A helical minibinder for fatty acid binding protein 1-B.1

An arginine set among largely nonpolar side chains is the most distinctive residue of this site on fatty acid binding protein 1-B.1 from Danio. It sits on one of the target's strands, which form the site together with nearby helices and loops. The binder is a helical miniprotein of 64 residues. Nothing here rests on a binding measurement, and every structure and outcome is a computed prediction.

Target sequence: MPFSGKFELEKYEGWEEFMTAIGHQELLKKANDGKTQFEIQENGNDYCLTTRSGGKVLNNSFTIGQDTEIQMLSGDKVKTVVHKDGQKLKAALGNITLTWELLDENTLLITLSTADNVAYKRFSKRVA

Starting binder: GKEEEELMKQLDPEDREIVRAFLRHAKREGIERAKIYLNIAFEFGNPALYRILVIAKRVLKLQQ

Predicted complex (target, then binder):
């Protein structure tokens, strides 16, 4: 199953638990927008990720296993390394683990996890 | 100070609490972790929070 494609968020779970775990309970009063598009271009070990959210577009490129700097939508940068295991990509954003996993040909799961395994899961469907 | 107060007034009272939480994280857990948490909330939660994130970072700079 190739990672390459375009995905749109369909549903999510664990938002309240995750925001509480990272000490941002006040954000629960803000509706999760849910309207995010994510595009992946996979060429061997080279990846280009495009995030379209809230009218903003962000591009990040990296090679599996190589030190990189991931740019967040705000312009803030995080040093990390993206690893691949089968149909799963994994990176650390500080003490938060971020994963991308193809559950099947049409379902991309993005998970954010605390060190205590409190998980925020975002299920996206392939649209191209 | 006056500059910080003017920045906070750009936010509804409810949104000011987001900035206060960010500042608490920065003091207790470090600036980099605080930024990661707020960026996650913006990028993976509600992109409309971008303005709050900008103000939060400016307020932090004034306190440094």
């Amino acid at each position: 199953m190739p990672f390459s494609g375009k995905f749109e968020l369909e549903k999510y779970e664990g938002w309240e638990e995750f925001m509480t775990a990272i000490g941002h309970q006040e954000l629960l009063k803000k509706a999760n927008d849910g309207k995010t598009q994510f595009e992946i271009q996979e060429n061997g070990n080279d990846y280009c990720l495009t995030t379209r959210s809230g009218g903003k577009v962000l591009n990040n490129s990296f090679t599996i296993g190589q030190d990189t700097e991931i740019q967040m939508l705000s312009g803030d940068k995080v040093k990390t390394v993206v690893h691949k295991d089968g149909q799963k990509l994994k990176a650390a954003l500080g003490n938060i683990t971020l994963t991308w996993e193809l559950l099947d040909e049409n379902t991309l799961l993005i998970t954010l996890s605390t060190a205590d395994n409190v998980a925020y899961k975002r299920f996206s469907k392939r649209v191209a | 100070g006056k500059e910080e107060e003017e920045l906070m007034k750009q936010l509804d009272p409810e949104d000011r609490e987001i900035v206060r939480a960010f500042l608490r994280h920065a003091k207790r857990e470090g600036i980099e972790r605080a930024k990661i948490y707020l960026n996650i909330a913006f990028e993976f939660g509600n992109p409309a929070l971008y303005r709050i994130l900008v103000i939060a970072k400016r307020v932090l700079k004034l306190q440094q």

In the starting model, binder helix 3 runs through the middle of the site, with Phe44 against the arginine, target Arg122. Binder helix 2 lies along the target's helical region, and helix 4 reaches toward the target's Lys56 and Asp76. Each design is made from, and compared with, the best one so far, called the parent sequence.

1. Asp12Pro leaves predicted binding about where it was. The position is in a binder loop, and neither residue makes a lasting contact with the target. Proline removes a charge and restricts the backbone, apparently to little effect this far out. The edit is not kept.

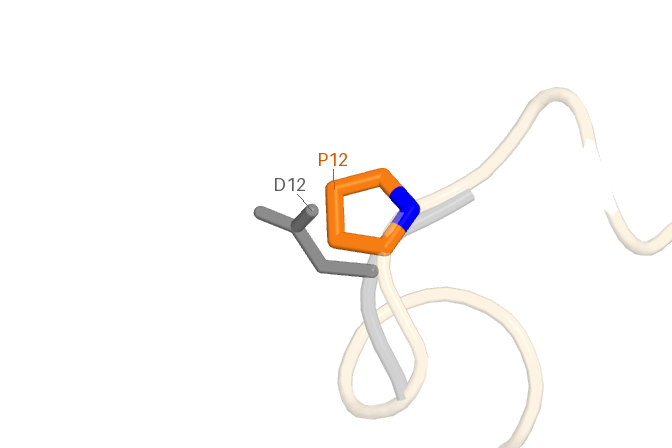
Asp12Pro is shown with the old side chain in gray and the new one in orange; target residues are blue in the close-ups, but none is near enough to appear here. Dashes in these pictures mark polar contacts in a single prediction; the text counts only contacts that most of the models share.

2. Asn46Pro + Pro47Ala outperforms the parent sequence in silico. In the loop before binder helix 4, Asn46 gives up a hydrogen bond to the backbone of target Ala31, and proline instead rests against the target's Trp15, Lys30, Ala31 and Asn32. At the start of that helix, Pro47 lies against target Asp33, Ser53 and Gly54, whereas alanine only grazes Asp33 and Gly34. The broader contact at 46 may outweigh the loss at 47, though this design cannot separate them. Both edits carry forward.

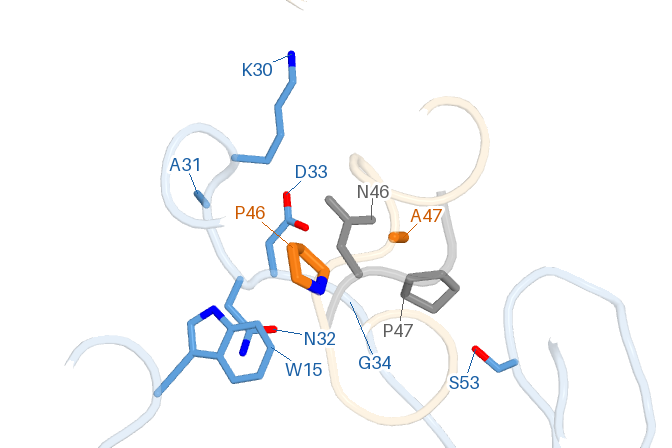
Asn46Pro + Pro47Ala is shown with the target's Trp15, Lys30 to Gly34, and Ser53.

3. Ile36His makes predicted binding much weaker. On binder helix 3, isoleucine sits against target Gly94, while histidine forms hydrogen bonds to Asn95 and the Leu93 backbone of the target. The binder's Asp15 also switches its salt bridge from target Lys30 to Lys29. A polar ring probably suits this mostly nonpolar corner poorly, even with partners to bond to. Ile36 stays.

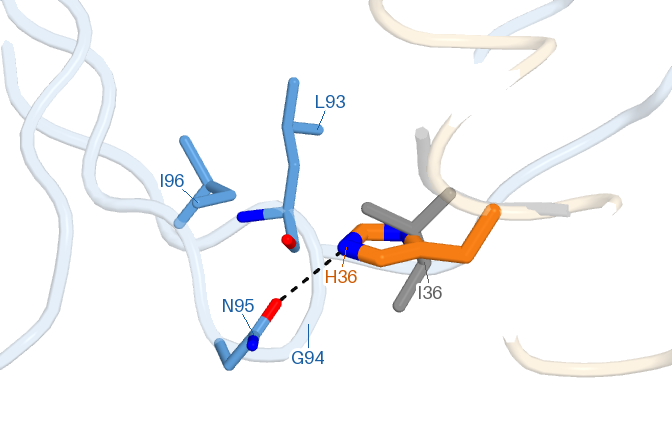
Ile36His is shown beside the target's Leu93, Gly94, Asn95 and Ile96.

4. Phe22Ala + Ile36Thr + Ala41Leu + Ala47Glu is a far poorer predicted binder. On binder helix 2, losing the Phe22 ring removes most of its contact with target His24 and Glu26, and on helix 3, Thr36 only brushes the target's Leu93 to Ile96. Leu41 does reach more fully toward target Trp15, Met19, His24 and Leu27, and Glu47 hydrogen-bonds to the target's Gly54 backbone. The lost nonpolar surface may outweigh these additions, or leucine may crowd its space. None of the four is kept.

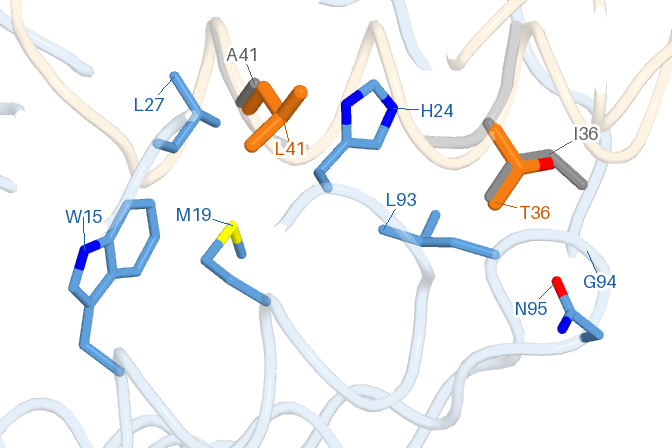
Ile36Thr and Ala41Leu are shown among target residues including Trp15, Met19, Leu27 and Leu93.

5. Glu29Gln + Phe42Pro is predicted to impair binding severely. Gln29, on binder helix 2, keeps the glutamate's hydrogen bond to target His24 and adds one to the target's Ile22 backbone. Phe42 rests against target Ser74, whereas proline hardly reaches the target, and binder Asn39 loses its bond to target Asp76. Proline is the likelier culprit, since it cannot donate a backbone hydrogen bond within helix 3. Both edits are dropped.

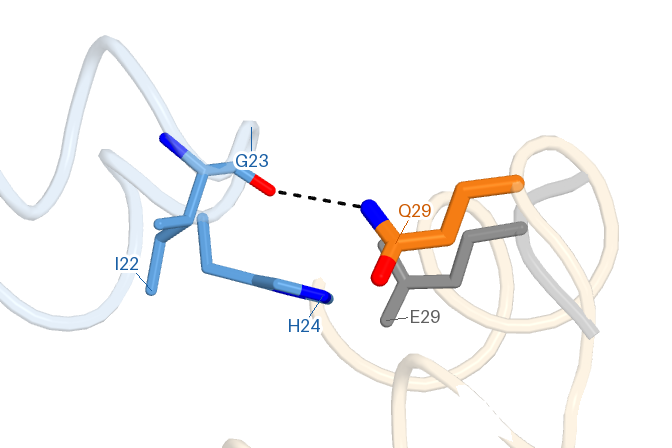
Glu29Gln is shown next to the target's Ile22, Gly23 and His24.

6. With Ala47Pro, predicted binding is stronger. The restored ring lies against target Gly34 and Gly54, replacing alanine's marginal contact. Glycines let a ring approach the backbone closely, and proline generally suits the first turn of a helix. This becomes the parent sequence. It differs from the start only by Asn46Pro, which identifies that edit as the useful half of design 2.

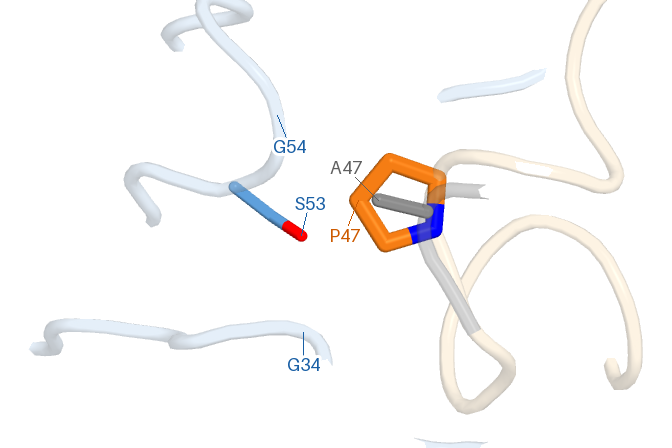
Ala47Pro is shown with the target's Gly34, Ser53 and Gly54.

7. Tyr50Phe scores about level with the parent sequence in silico. On binder helix 4, tyrosine hydrogen-bonds to target Ser53 and its backbone, and lies against the target's Gly54 and Lys56. Phenylalanine loses the bonds but keeps the ring contacts, suggesting that the hydroxyl adds little. Tyr50 stays.

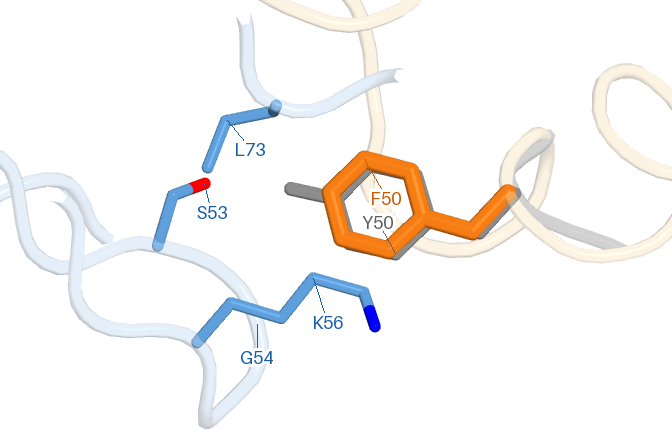
Tyr50Phe is shown with the target's Ser53, Gly54, Lys56 and Leu73.

8. Ile36Val brings no clear change in predicted binding. The contact made by this helix 3 position moves from target Gly94 to Leu93. Set beside the histidine result, this suggests that a branched nonpolar side chain suits the spot, with some latitude in length. Isoleucine is retained.

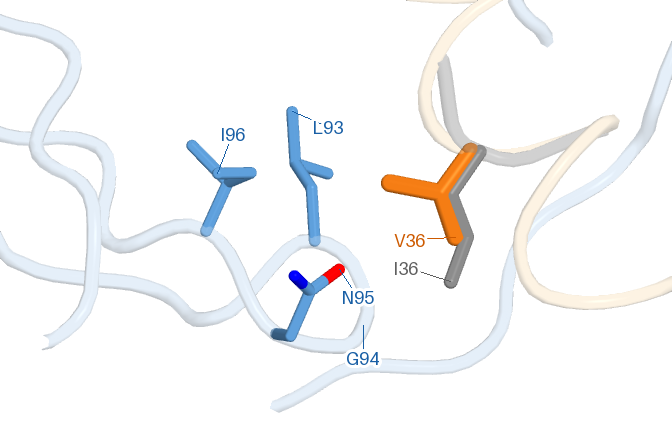
Ile36Val is shown against the target's Leu93, Gly94, Asn95 and Ile96.

9. Ala21Arg + Asn39Asp + Phe42Tyr + Pro46Ser performs much like the parent sequence in silico. Where alanine scarcely reaches the target from helix 2, Arg21 forms a salt bridge with target Glu26 and a hydrogen bond to the Gly23 backbone. On helix 3, Asp39 loses asparagine's bond to target Asp76 and puts a like charge beside it, while Tyr42 keeps the ring against target Lys56, Leu73 and Ser74. Ser46 exchanges proline's packing for a bond to the target's Ala31 backbone. Gains and losses may cancel, and the set is not adopted.

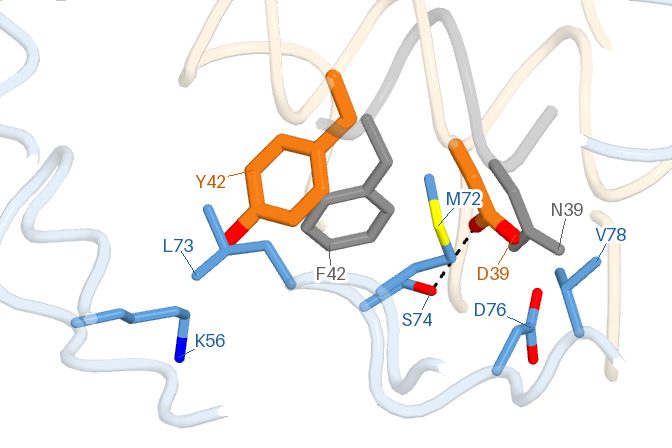
Asn39Asp and Phe42Tyr are shown with target residues including Lys56, Leu73, Ser74 and Asp76.

10. Glu43Lys underperforms badly in silico. The helix 3 glutamate lies against target Met72 and Leu73 and hydrogen-bonds to the Leu73 backbone. With lysine, the model cannot place the binder reliably, so there are no new contacts to interpret. A carboxylate can accept a bond from a backbone amide and lysine's amino group cannot, which may explain the loss. Glu43 stays.

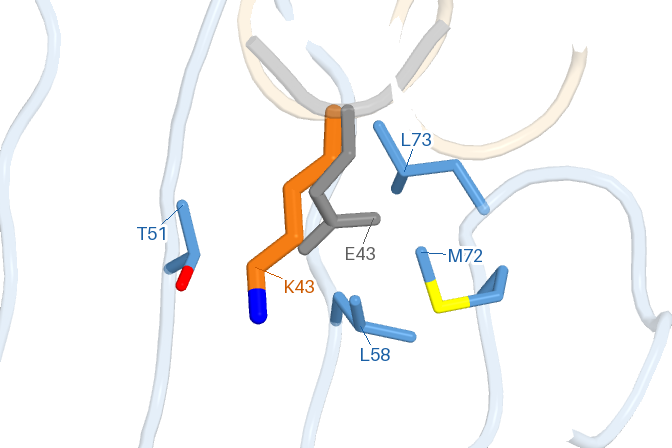
Glu43Lys is shown near the target's Thr51, Leu58, Met72 and Leu73.

11. Arg16Gln has little effect on predicted binding. Neither side chain at this helix 2 position holds a contact with the target, so the positive charge seems dispensable. The parent sequence is unchanged.

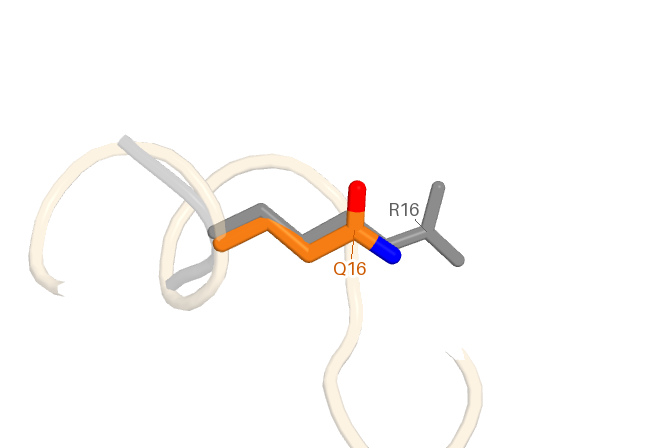
Arg16Gln is shown with no target residue close enough to draw.

12. Glu14Arg gives a poorer predicted binder. On binder helix 2, glutamate lies alongside target Lys29 and forms a salt bridge with it, while arginine makes only glancing contact. Replacing an opposite charge with a like one is the probable cause. The edit is discarded.

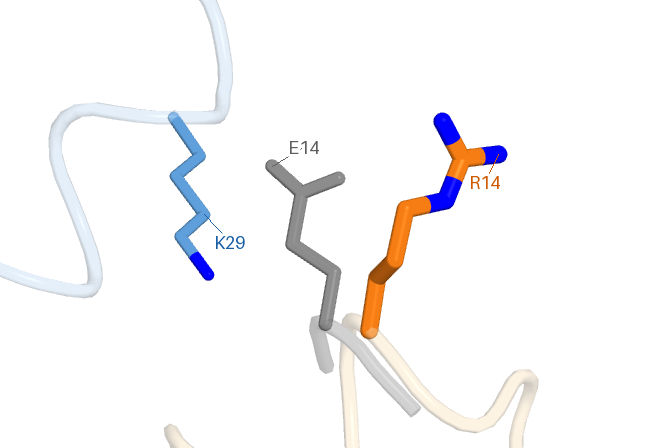
Glu14Arg is shown beside the target's Lys29.

13. For Glu14Tyr + Leu49Met, predicted binding is much weaker. Tyr14 still touches target Lys29 but cannot form the salt bridge. On helix 4, Met49 meets the same target residues as leucine, Leu27 and Lys30. Elsewhere, hydrogen bonds from binder His25 to target His24 and from binder Arg33 to target Asn95 disappear. The lost charge may contribute, but the contacts do not fully explain so large a drop. Neither edit is kept.

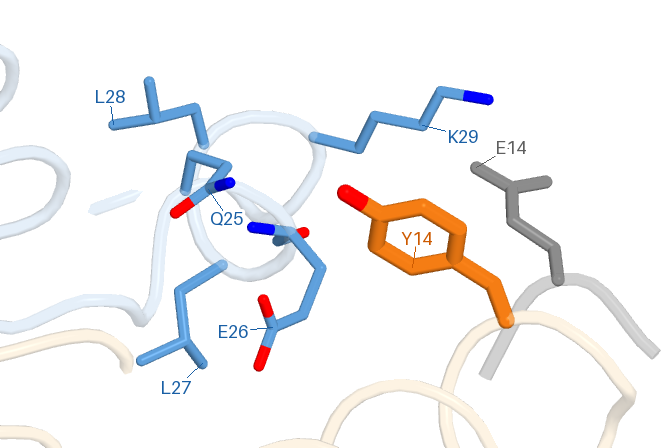
Glu14Tyr is shown along the target's Gln25 to Lys29.

14. Glu14Trp + His25Tyr + Arg33His + Tyr50Glu scores far below the parent sequence in silico. The original residues, spread over binder helices 2, 3 and 4, make a salt bridge with target Lys29 and hydrogen bonds to target His24, Asn95 and Ser53, respectively. The edited binder has no dependable modelled position. Disturbing all three helices may be too much, but no single edit can be blamed, and all are dropped.

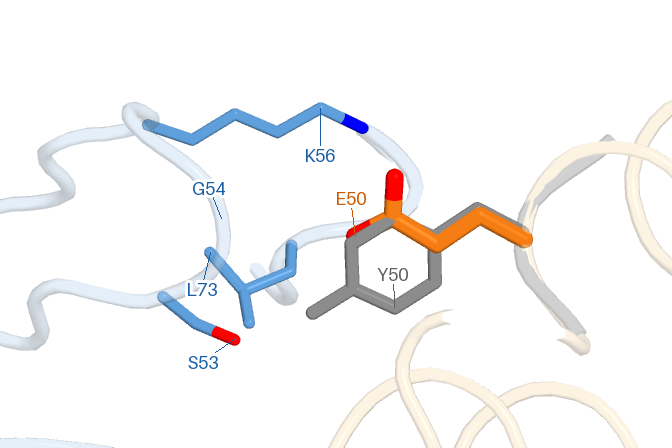
Tyr50Glu is shown with the target's Ser53, Gly54, Lys56 and Leu73.

15. Glu14Asp + Tyr50Trp is about as good a predicted binder as the parent sequence. Asp14 loses the salt bridge with target Lys29, hydrogen-bonding to it through the binder backbone instead. Trp50 gives up tyrosine's hydrogen bonds but covers target Ser53, Gly54 and Lys56. Negative charge at 14 and an aromatic ring at 50 may therefore matter more than those particular bonds. The pair is not carried forward.

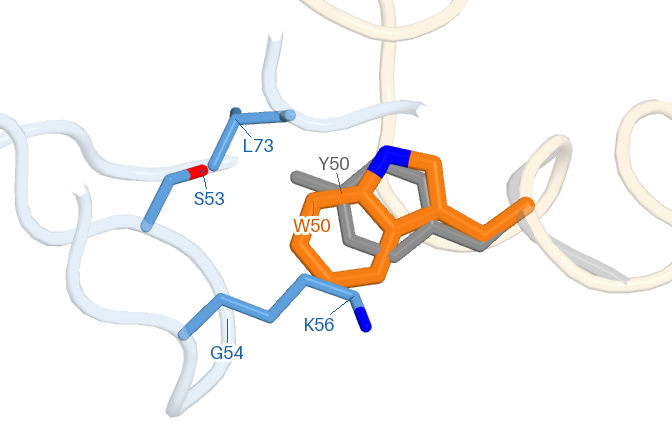
Tyr50Trp is shown against the target's Ser53, Gly54, Lys56 and Leu73.

16. Asp15Arg is predicted to impair binding greatly. The helix 2 aspartate forms a salt bridge with target Lys30, and arginine finds no stable partner. More distant contacts go too, including binder Ile40 with target Leu112 and binder Phe42 with target Lys56. The acid probably helps seat the whole binder, and it is retained.

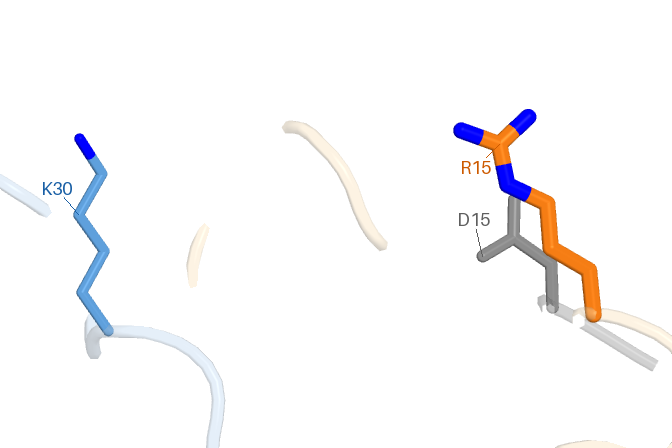
Asp15Arg is shown beside the target's Lys30.

17. Ala21Ser + Leu23Ile + His25Thr + Glu43Asp outperforms the parent sequence in silico. On helix 2, Ser21 turns alanine's faint contact into a hydrogen bond with target His24 and closer contact with target Glu26. The smaller Thr25 keeps histidine's bond to that same His24, and position 23 remains out of contact. On helix 3, Asp43 preserves the packing with target Met72 and Leu73 and the bond to the Leu73 backbone. Binder Arg24 also gains a bond to the target's Gly23 backbone. Shorter side chains at 25 and 43 may allow a closer fit, but credit belongs to the group, which becomes the parent sequence.

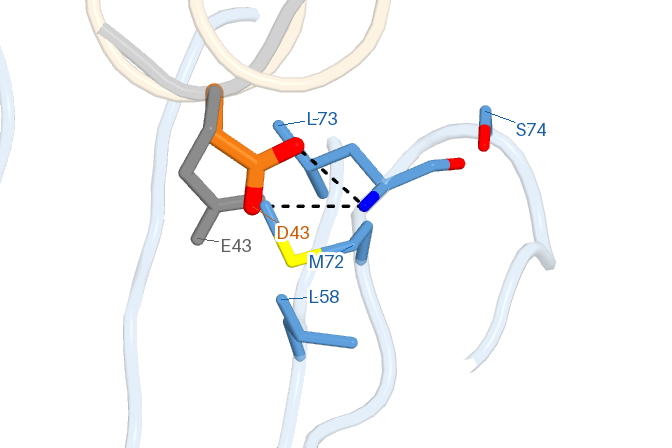
Glu43Asp is shown with the target's Leu58, Met72, Leu73 and Ser74.

18. Leu38Phe + Ala41Arg + Leu49Tyr + Tyr50His makes predicted binding far weaker. On helix 3, position 38 touches the target in neither form, while Arg41 brings a long, charged side chain against target Met19, in a nonpolar patch that alanine only skims. On helix 4, Tyr49 loses leucine's contacts with target Leu27 and Lys30, and His50 trades tyrosine's contacts around target Ser53 to Lys56 for one with Ser74. Helix 2 loses contacts as well, suggesting that the binder shifts. The edits are rejected.

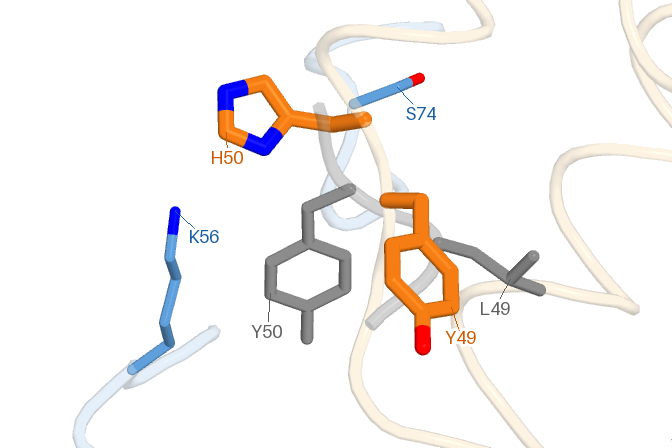
Leu49Tyr and Tyr50His are shown with the target's Lys56 and Ser74, with the old binder overlaid on the new pose.

The best overall is design 17, which differs from the start by Ala21Ser + Leu23Ile + His25Thr + Glu43Asp + Asn46Pro. Its predicted binding is far stronger than the starting design's, and its interface is modelled with confidence.

Final binder: GKEEEELMKQLDPEDREIVRSFIRTAKREGIERAKIYLNIAFDFGPPALYRILVIAKRVLKLQQ

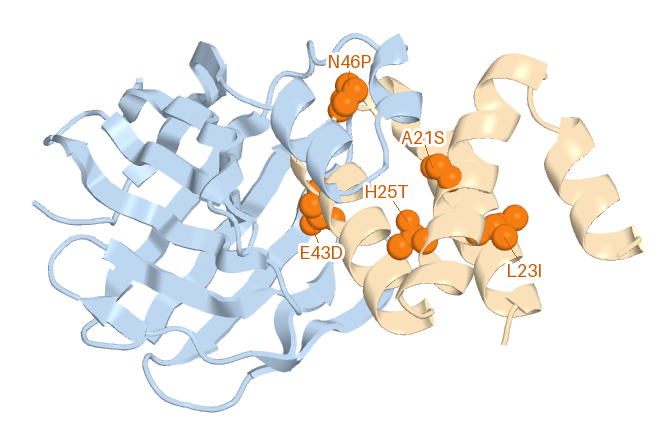
The final complex has the target in pale blue, the binder in pale orange, and side chains that differ from the start as orange spheres.

The predictions favor a binder with an uninterrupted helix 3 carrying the center of the interface. It presents isoleucine or valine at 36 near target Leu93, an aromatic ring at 42 against target Leu73 and Ser74, and an acid at 43 for the Leu73 backbone. Binder Tyr37, Ile40 and Phe44 meet the target's Ile22, Ile96, Leu98, Leu112 and Arg122 between them, although these three are never varied.

Around that center, the predictions favor acids at binder positions 14 and 15 facing target Lys29 and Lys30, prolines at 46 and 47 against the target's loops, and an aromatic ring at 50 over target Gly54 and Lys56. Small hydroxyl side chains at 21 and 25 appear to suit target His24, with the caution that they arrive as part of a group.

The models argue most clearly against positive charge at binder positions 14, 15 and 43, and against histidine at 36. Proline at 42, bulky residues at 41 and replacements for Leu49 also look unfavorable, though only in combination with other edits.